# A helical minibinder against McrC

The starting design was a 74-residue minibinder, modelled on the 5-methylcytosine-specific restriction enzyme subunit McrC from Prevotella sp. oral taxon 299.

Target sequence, possibly a single domain: MLLYLCYFVVSDILLTTDRGDYRMKQFSDEKMCRLYEKFIWEFYKRHYPKLNAEASQIDWNVQEDVSDMNVLPIMKTDVMLHFAYRTLIIDAKYYGKTMQNNFNKRTIHSNNLYQIQSYVYNLDKEHIGNVDGMLLYAKTQEEIVPNNQVVLNDGNTIYFRTLDLNQSFEKIKKQLDYLVIV

Starting binder: GNLSSPQKRLLYVIIRYFLHLVLEEVGEENPDEYLDRFETKEKMIAFGIKLAKKKKEFTPEEIVELMDEFLEEN

Here is the predicted structure of the unmutated complex.
């Protein structure tokens, strides 16, 4: 019964009406984001068990002896996949805008980029280039969707990818397989 | 429901994925062929809501029995 998590996540979302009737409640984008994150995590945990999919806390790469550690927020990843010599951090993004207009060009939303870059940087403590990041956007109704990458100076790569949910389930599964099959 | 089209699509994907895994657990040879009997996203979501409103855990076998019953009625 390893997949009760998907069932319970959907049930929790569907049953959050104060009236206690059979009507569905209007979902917030925050709840849909959490649902999307859980789906990605569950998929890789089930279908790629040797990658040991987990939602892990990342320690800040700071000098603890001389730092006020209490001011640092907790960094926790959505999905961390462990390959033989590399780690992939997936940050699953379900909100409606994947790109921003910045001085007449379309770029990734800065907060998303700062977050994944911070996770990659802090996890790769020795900066040897063995940690990659991925922003995995759910395609909703946007016509422009990211499919790009950047390679950081320490050799880590940040991928910008899209999961197109407007396809058959077999094609959705194939997209998820392609993200981790080299 | 009053779900937007993108919200319906995400819920459908996740409910279908869950039911697919339930069918695999009970040994259904062709889970996708079985699930195509729902015909629409709205019917599959409606089953998910019906299941959730029972507010208890079900075995995979119980979920399949509830699916069979739902598909016969609709």
């Amino acid at each position: 019964m390893l997949l009760y998590l998907c069932y319970f996540v959907v049930s929790d979302i569907l049953l959050t009406t104060d009236r206690g009737d059979y009507r569905m409640k209007q979902f917030s984008d925050e709840k849909m984001c959490r649902l999307y994150e859980k789906f990605i995590w569950e998929f890789y945990k089930r279908h790629y068990p040797k990658l040991n999919a987990e939602a892990s806390q990342i320690d800040w790469n700071v000098q603890e002896d001389v730092s006020d550690m209490n001011v640092l927020p907790i960094m926790k990843t959505d999905v961390m996949l462990h390959f033989a010599y590399r780690t992939l951090i997936i940050d699953a993004k379900y909100y409606g805008k994947t790109m921003q207009n910045n001085f007449n060009k379309r770029t990734i939303h800065s907060n998303n980029l700062y977050q994944i870059q911070s996770y990659v940087y802090n996890l790769d403590k020795e900066h040897i280039g063995n940690v990659d990041g991925m922003l995995l956007y759910a395609k909703t109704q946007e016509e422009i969707v990211p499919n790009n990458q950047v390679v950081l100076n320490d050799g880590n790569t940040i991928y910008f990818r899209t999961l197109d949910l407007n396809q058959s389930f077999e094609k959705i599964k194939k997209q998820l397989d392609y993200l981790v099959i080299v | 429901g009053n779900l937007s089209s993108p919200q319906k699509r995400l819920l459908y994907v996740i409910i279908r994925y869950f039911l697919h895994l339930v069918l695999e657990e009970v040994g259904e040879e062709n889970p996708d062929e079985y699930l195509d009997r729902f015909e629409t996203k709205e019917k599959m979501i409606a089953f998910g809501i019906k299941l959730a409103k029972k507010k208890k855990e079900f075995t995979p076998e119980e979920i399949v029995e509830l699916m069979d019953e739902f598909l016969e009625e609709n």

The binder's first helix laid L10, V13, I14 and Y17 along a largely hydrophobic target surface that included L35, F39 and F169. Its third helix rested against target Y7, S11 and L14.

All structures and binding changes here were computational predictions, not observations. Each variant added mutations to the working design, the best binder so far.

## 1. L11N, Y17F

In the model, L11N with Y17F appeared to compromise binding. Asparagine lost leucine's packing against target F27 and L35. Phenylalanine gave up a hydrogen bond to target H47 but kept its aromatic neighbours. The pair was discarded, its separate effects unresolved.

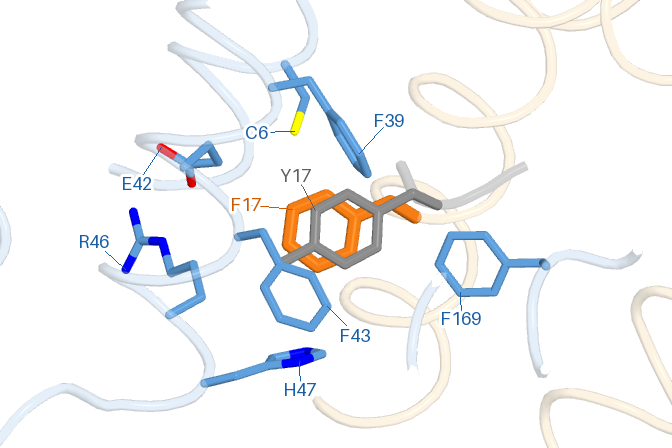
Binder Y17F, old side chain gray and new orange, with target residues including F39, F43 and H47 in blue. Only one of the repeated predictions is pictured each time, with dashes for its possible hydrogen bonds; the text follows the consensus of the predictions, so the two can differ.

## 2. V13W, I15V, Y17S, K53M

This variant was predicted to bind far worse than the working design and could not be placed reliably. Bulky tryptophan and small serine may both have fitted poorly around target F39, where binder V13 and Y17 had rested.

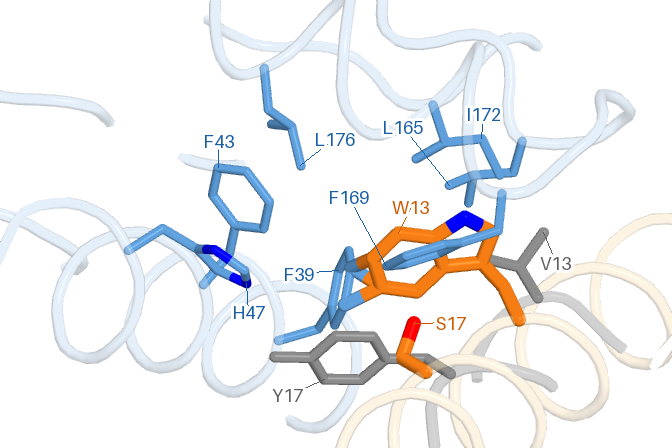
Binder V13W and Y17S with target F39, F169 and I172.

## 3. P6V, R9M, L11A, L21Q

Predicted affinity fell with these mutations. No dependable binding geometry emerged, although removing the hydrogen-bonding group of binder R9 and two interface leucines plausibly weakened the first helix's hold.

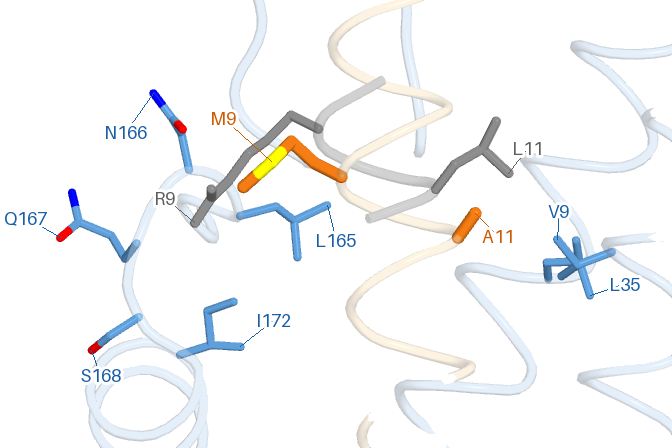
Binder R9M and L11A with target L35, L165 and Q167.

## 4. R9S, L10P, L11W, P60K

Computed binding strength seemed lower than for the working design. The binder's placement was uncertain. Proline, lacking a backbone NH, may have disrupted the helix where binder L10 had met target M32, L35 and Y36.

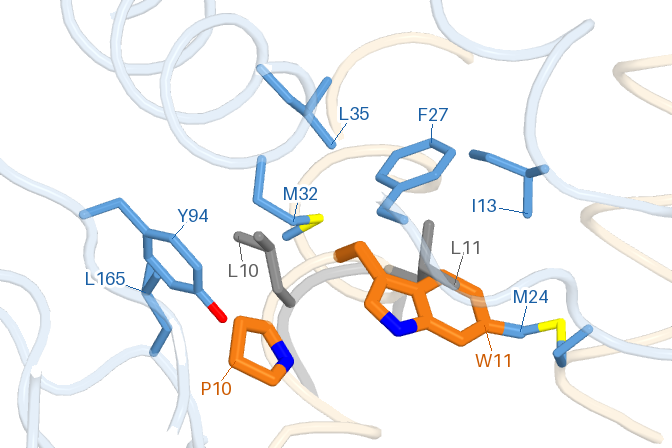
Binder L10P and L11W with target F27, M32 and L35.

## 5. I14V, R16Y, K41Q

Together these mutations appeared to boost predicted binding greatly, and the variant became the working design. Binder V14 retained target L35 and F39 and added target V10. Binder Y16 lay against target F169, which arginine had only grazed, while binder Q41 made no lasting contact. Better hydrophobic fit was a likely cause, but no mutation was tested alone.

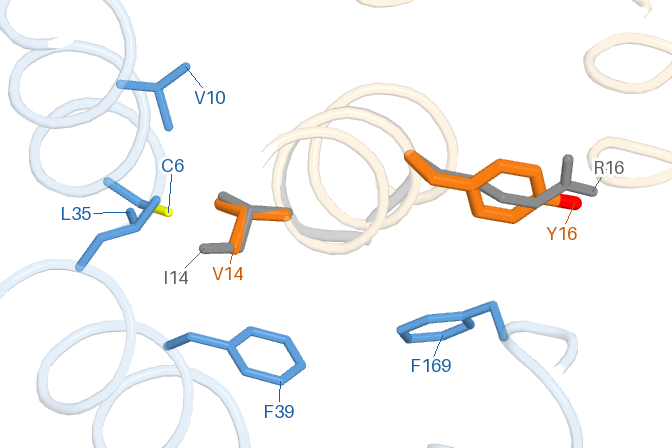
Binder I14V and R16Y with target V10, L35, F39 and F169.

## 6. R9P, Y17S

Relative to the new working design, this pair was expected to bind worse. Serine kept target F169 but lost target F39, F43 and H47, and the binder shifted. Both the missing ring and a proline within the helix could have contributed.

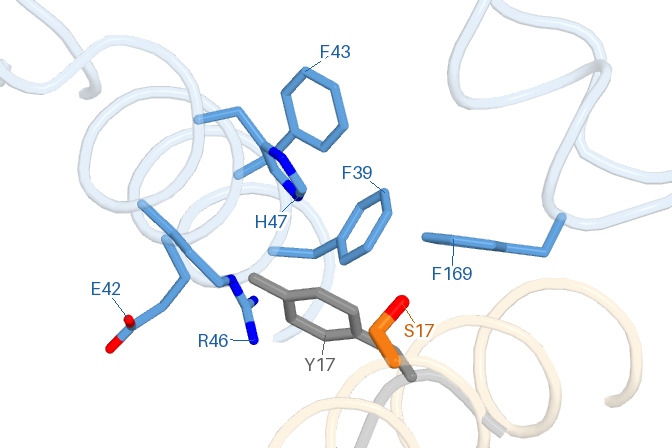
Binder Y17S with target F39, F43, H47 and F169.

## 7. Y16V, A52D

Predicted affinity dropped sharply. Valine still reached target F169, but aspartate left alanine's site at target S11 and L15 for target L14 as the binder moved. A larger, charged group may have been hard to accommodate there.

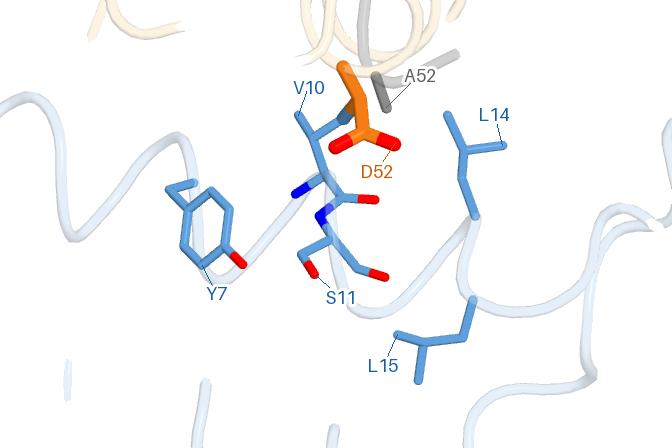
Binder A52D with target S11, L14 and L15.

## 8. V13Q, I49F

Modelled binding was weaker than for the working design. Glutamine hydrogen-bonded to the target backbone at L165 and Q167 but lost valine's contacts with target F39 and F169, apparently a poor exchange. Binder F49 touched target L14, as isoleucine had.

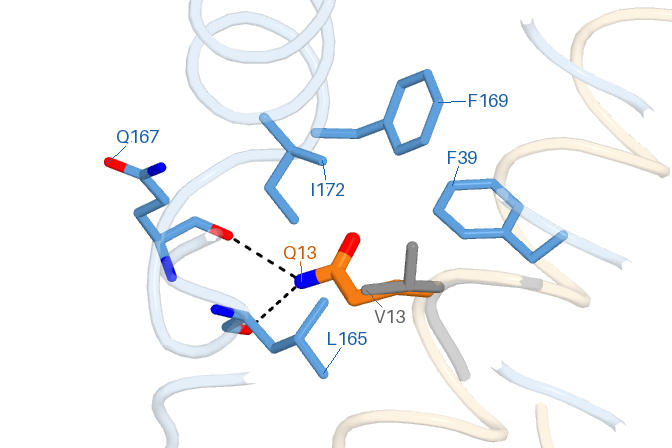
Binder V13Q with target F39, L165, Q167 and F169.

## 9. P6V, I15T, L51R, K53G

By calculation, these mutations appeared to impair binding. Binder V6 kept target T140 and exchanged target Q141 for Y94. Binder positions 15, 51 and 53 disengaged from target V10, Y7 and D18 respectively, and the binder shifted. Lost packing and the broken salt bridge at position 53 offered plausible explanations.

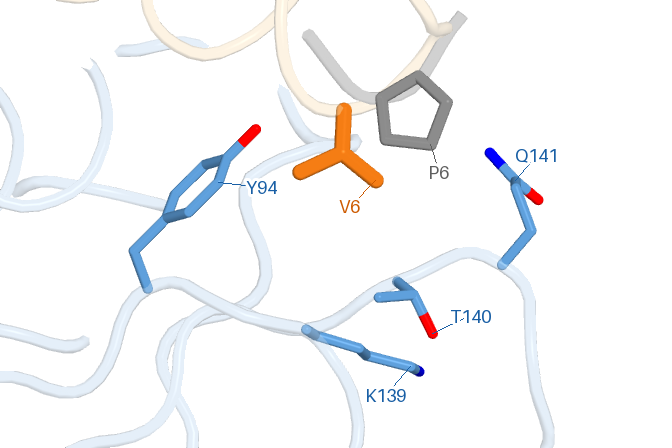
Binder P6V with target Y94, T140 and Q141.

## 10. P6I, L10F, L21F, G48A

This variant was predicted to bind far worse than the working design. Isoleucine merely brushed the target loop at T140 and Q141, where proline had packed. Binder F10 traded target Y94 for F39, binder F21 kept leucine's partners, and binder A48 remained marginal. These modest changes did not explain so large a loss.

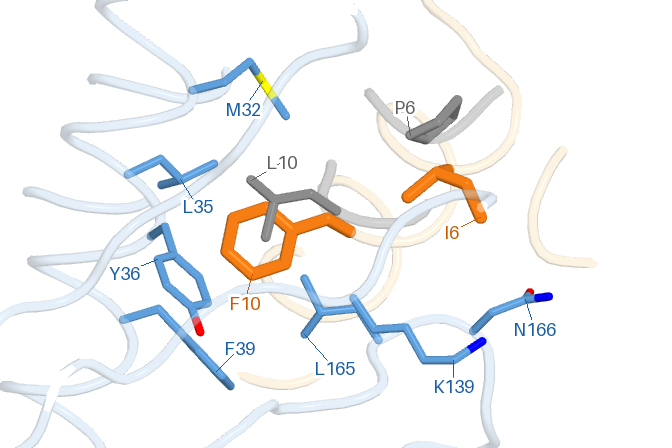
Binder L10F and P6I with target M32, Y36, F39 and K139.

## 11. Q7L, R9M, I49E

Predicted affinity went down. Leucine could not keep glutamine's hydrogen bond to target D29, and glutamate lost isoleucine's contact with target L14. Methionine stayed against target L165. The binder settled differently, and its new contacts apparently failed to compensate.

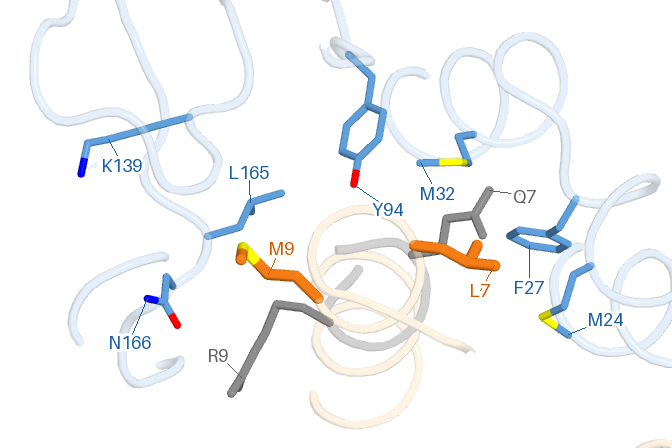
Binder Q7L and R9M with target F27, M32 and L165.

## 12. R9Q, L21I

Computed binding strength seemed about level with the working design, which was retained. Glutamine leaned on target N166 instead of L165. Isoleucine preserved leucine's contacts with target L3 and R46, consistent with a conservative exchange.

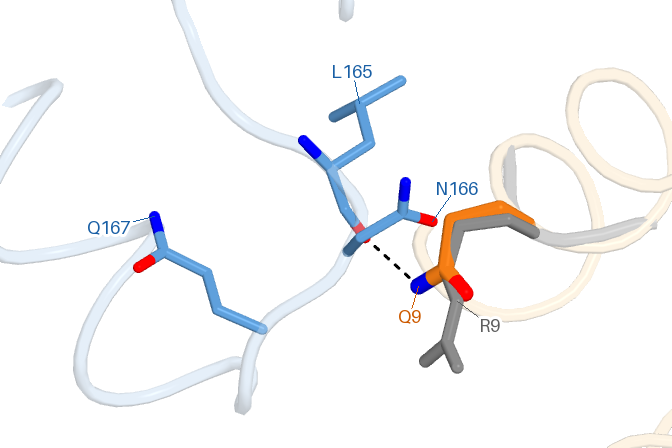
Binder R9Q with target L165, N166 and Q167.

## 13. Y17F, L21I

This pair appeared to improve modelled binding and was carried forward. Phenylalanine lost target H47, hydrogen bond included, but kept target F39, F43 and F169 and added E42. Binder I21 held the same partners as leucine, while binder E24 and E25 gained salt bridges to target R46.

The tyrosine hydroxyl thus seemed dispensable. Variant 12 hinted that L21I contributed little itself, and L11N became the likelier liability in variant 1, though neither comparison isolated a mutation.

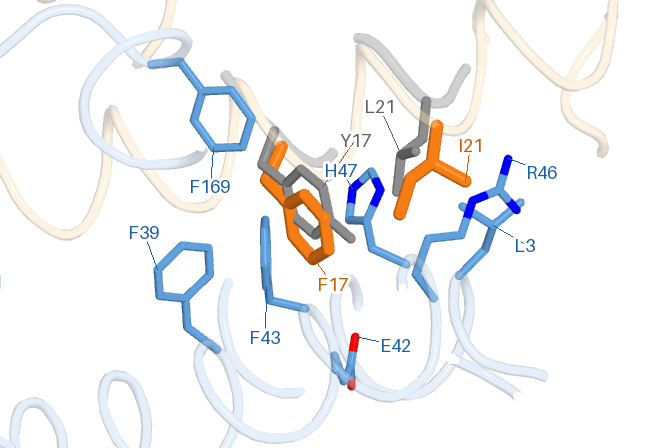
Binder Y17F and L21I with target F39, F43, R46 and F169.

## 14. Q7E, E25K, E57L

Against the updated working design, this variant was expected to bind worse. Binder E7 formed a salt bridge with target K25 but approached the like-charged target D29. E25K removed a bridge to target R46, while binder L57 still touched target Y4. The electrostatic balance was probably unfavorable.

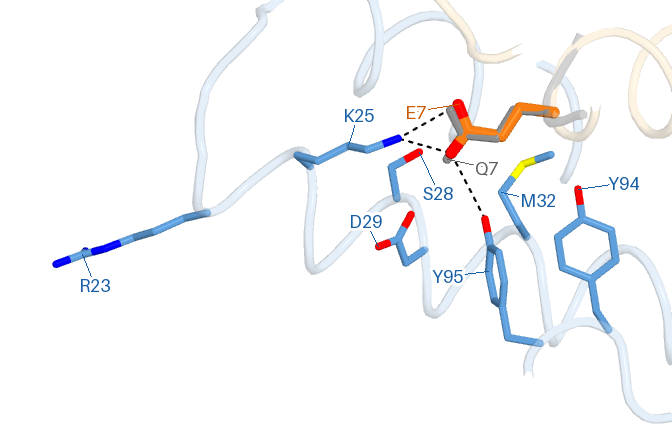
Binder Q7E with target K25, D29 and M32.

## 15. L10Q, V22Y, E57R

Predicted affinity fell steeply. No trustworthy arrangement of the complex emerged. Polar glutamine may have been costly in the hydrophobic site of binder L10, though its effect was inseparable from the other mutations.

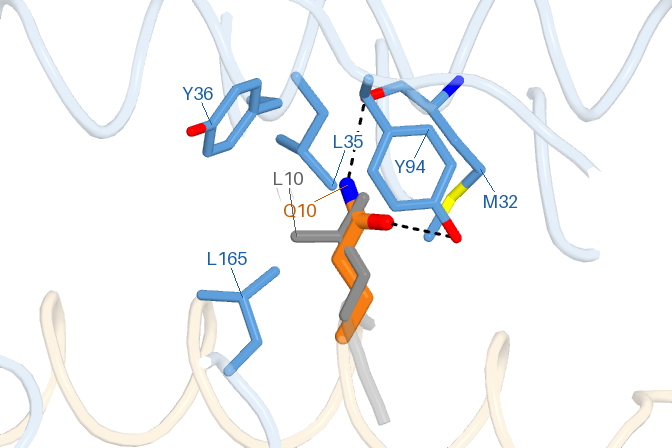
Binder L10Q with target M32, L35, Y36 and Y94.

## 16. I21H, K53N

Modelled binding seemed weaker than for the working design. Histidine kept isoleucine's neighbours and added a hydrogen bond to target R46. Neutral asparagine, however, lost lysine's salt bridge to target D18, which may have outweighed that gain.

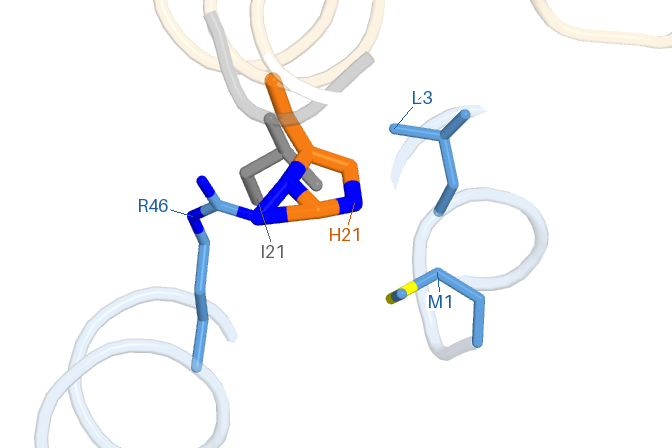
Binder I21H with target M1, L3 and R46.

## 17. S4T, S5A, F18L, I49T

These mutations appeared to strengthen predicted binding and were kept. Leucine retained target Y7 and exchanged target L3 for C6. Threonine met target D18 instead of L14, and binder K53 also gained packing against that aspartate. Binder positions 4 and 5 had no persistent contacts, suggesting, without proving, that the benefit arose at 18 or 49.

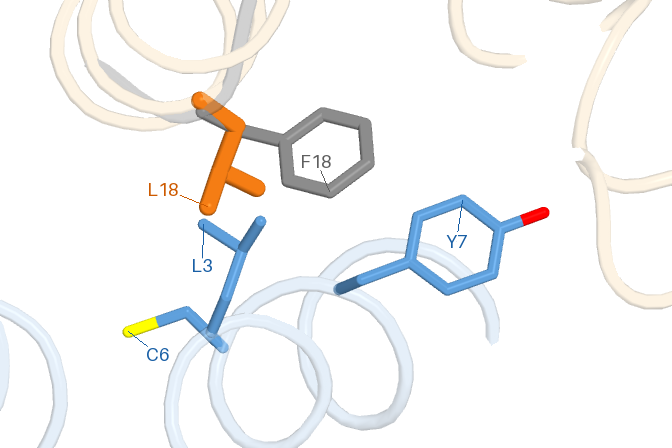
Binder F18L with target L3, C6 and Y7.

## What the predictions favored

Variant 17 was the best overall, with a confidently modelled interface and far better predicted binding than the start. It carried S4T, S5A, I14V, R16Y, Y17F, F18L, L21I, K41Q and I49T.

Final binder: GNLTAPQKRLLYVVIYFLLHIVLEEVGEENPDEYLDRFETQEKMIAFGTKLAKKKKEFTPEEIVELMDEFLEEN

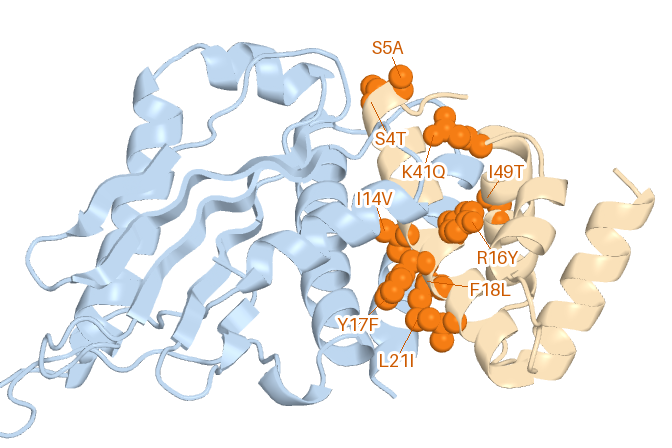
The final complex, target pale blue and binder pale orange, with side chains changed from the start as orange spheres.

The predictions favored a continuous hydrophobic face on the binder's first helix. Leucines at 10 and 11 covered the region around target L35, and compact valines at 13 and 14 met target F39. Aromatic rings at 16 and 17 shared target F169, with no hydroxyl needed at 17. Aliphatic side chains suited binder positions 15, 18 and 21, as did a small alanine at 52.

Around that face, they favored complementary polar groups: binder E24 and E25 opposite target R46, binder K53 opposite target D18, and neutral glutamine at binder position 7. Binder R9 hydrogen-bonded to the target backbone, although glutamine seemed tolerable there.

The changes to avoid, all inferred from combined mutations, were polar residues at binder positions 10, 11 or 13, serine at 17, proline at 9 or 10, acidic residues at 7, 49 or 52, and loss of the flanking salt bridges. New hydrogen bonds did not ensure better predicted binding when packing or a charge pair was lost with them.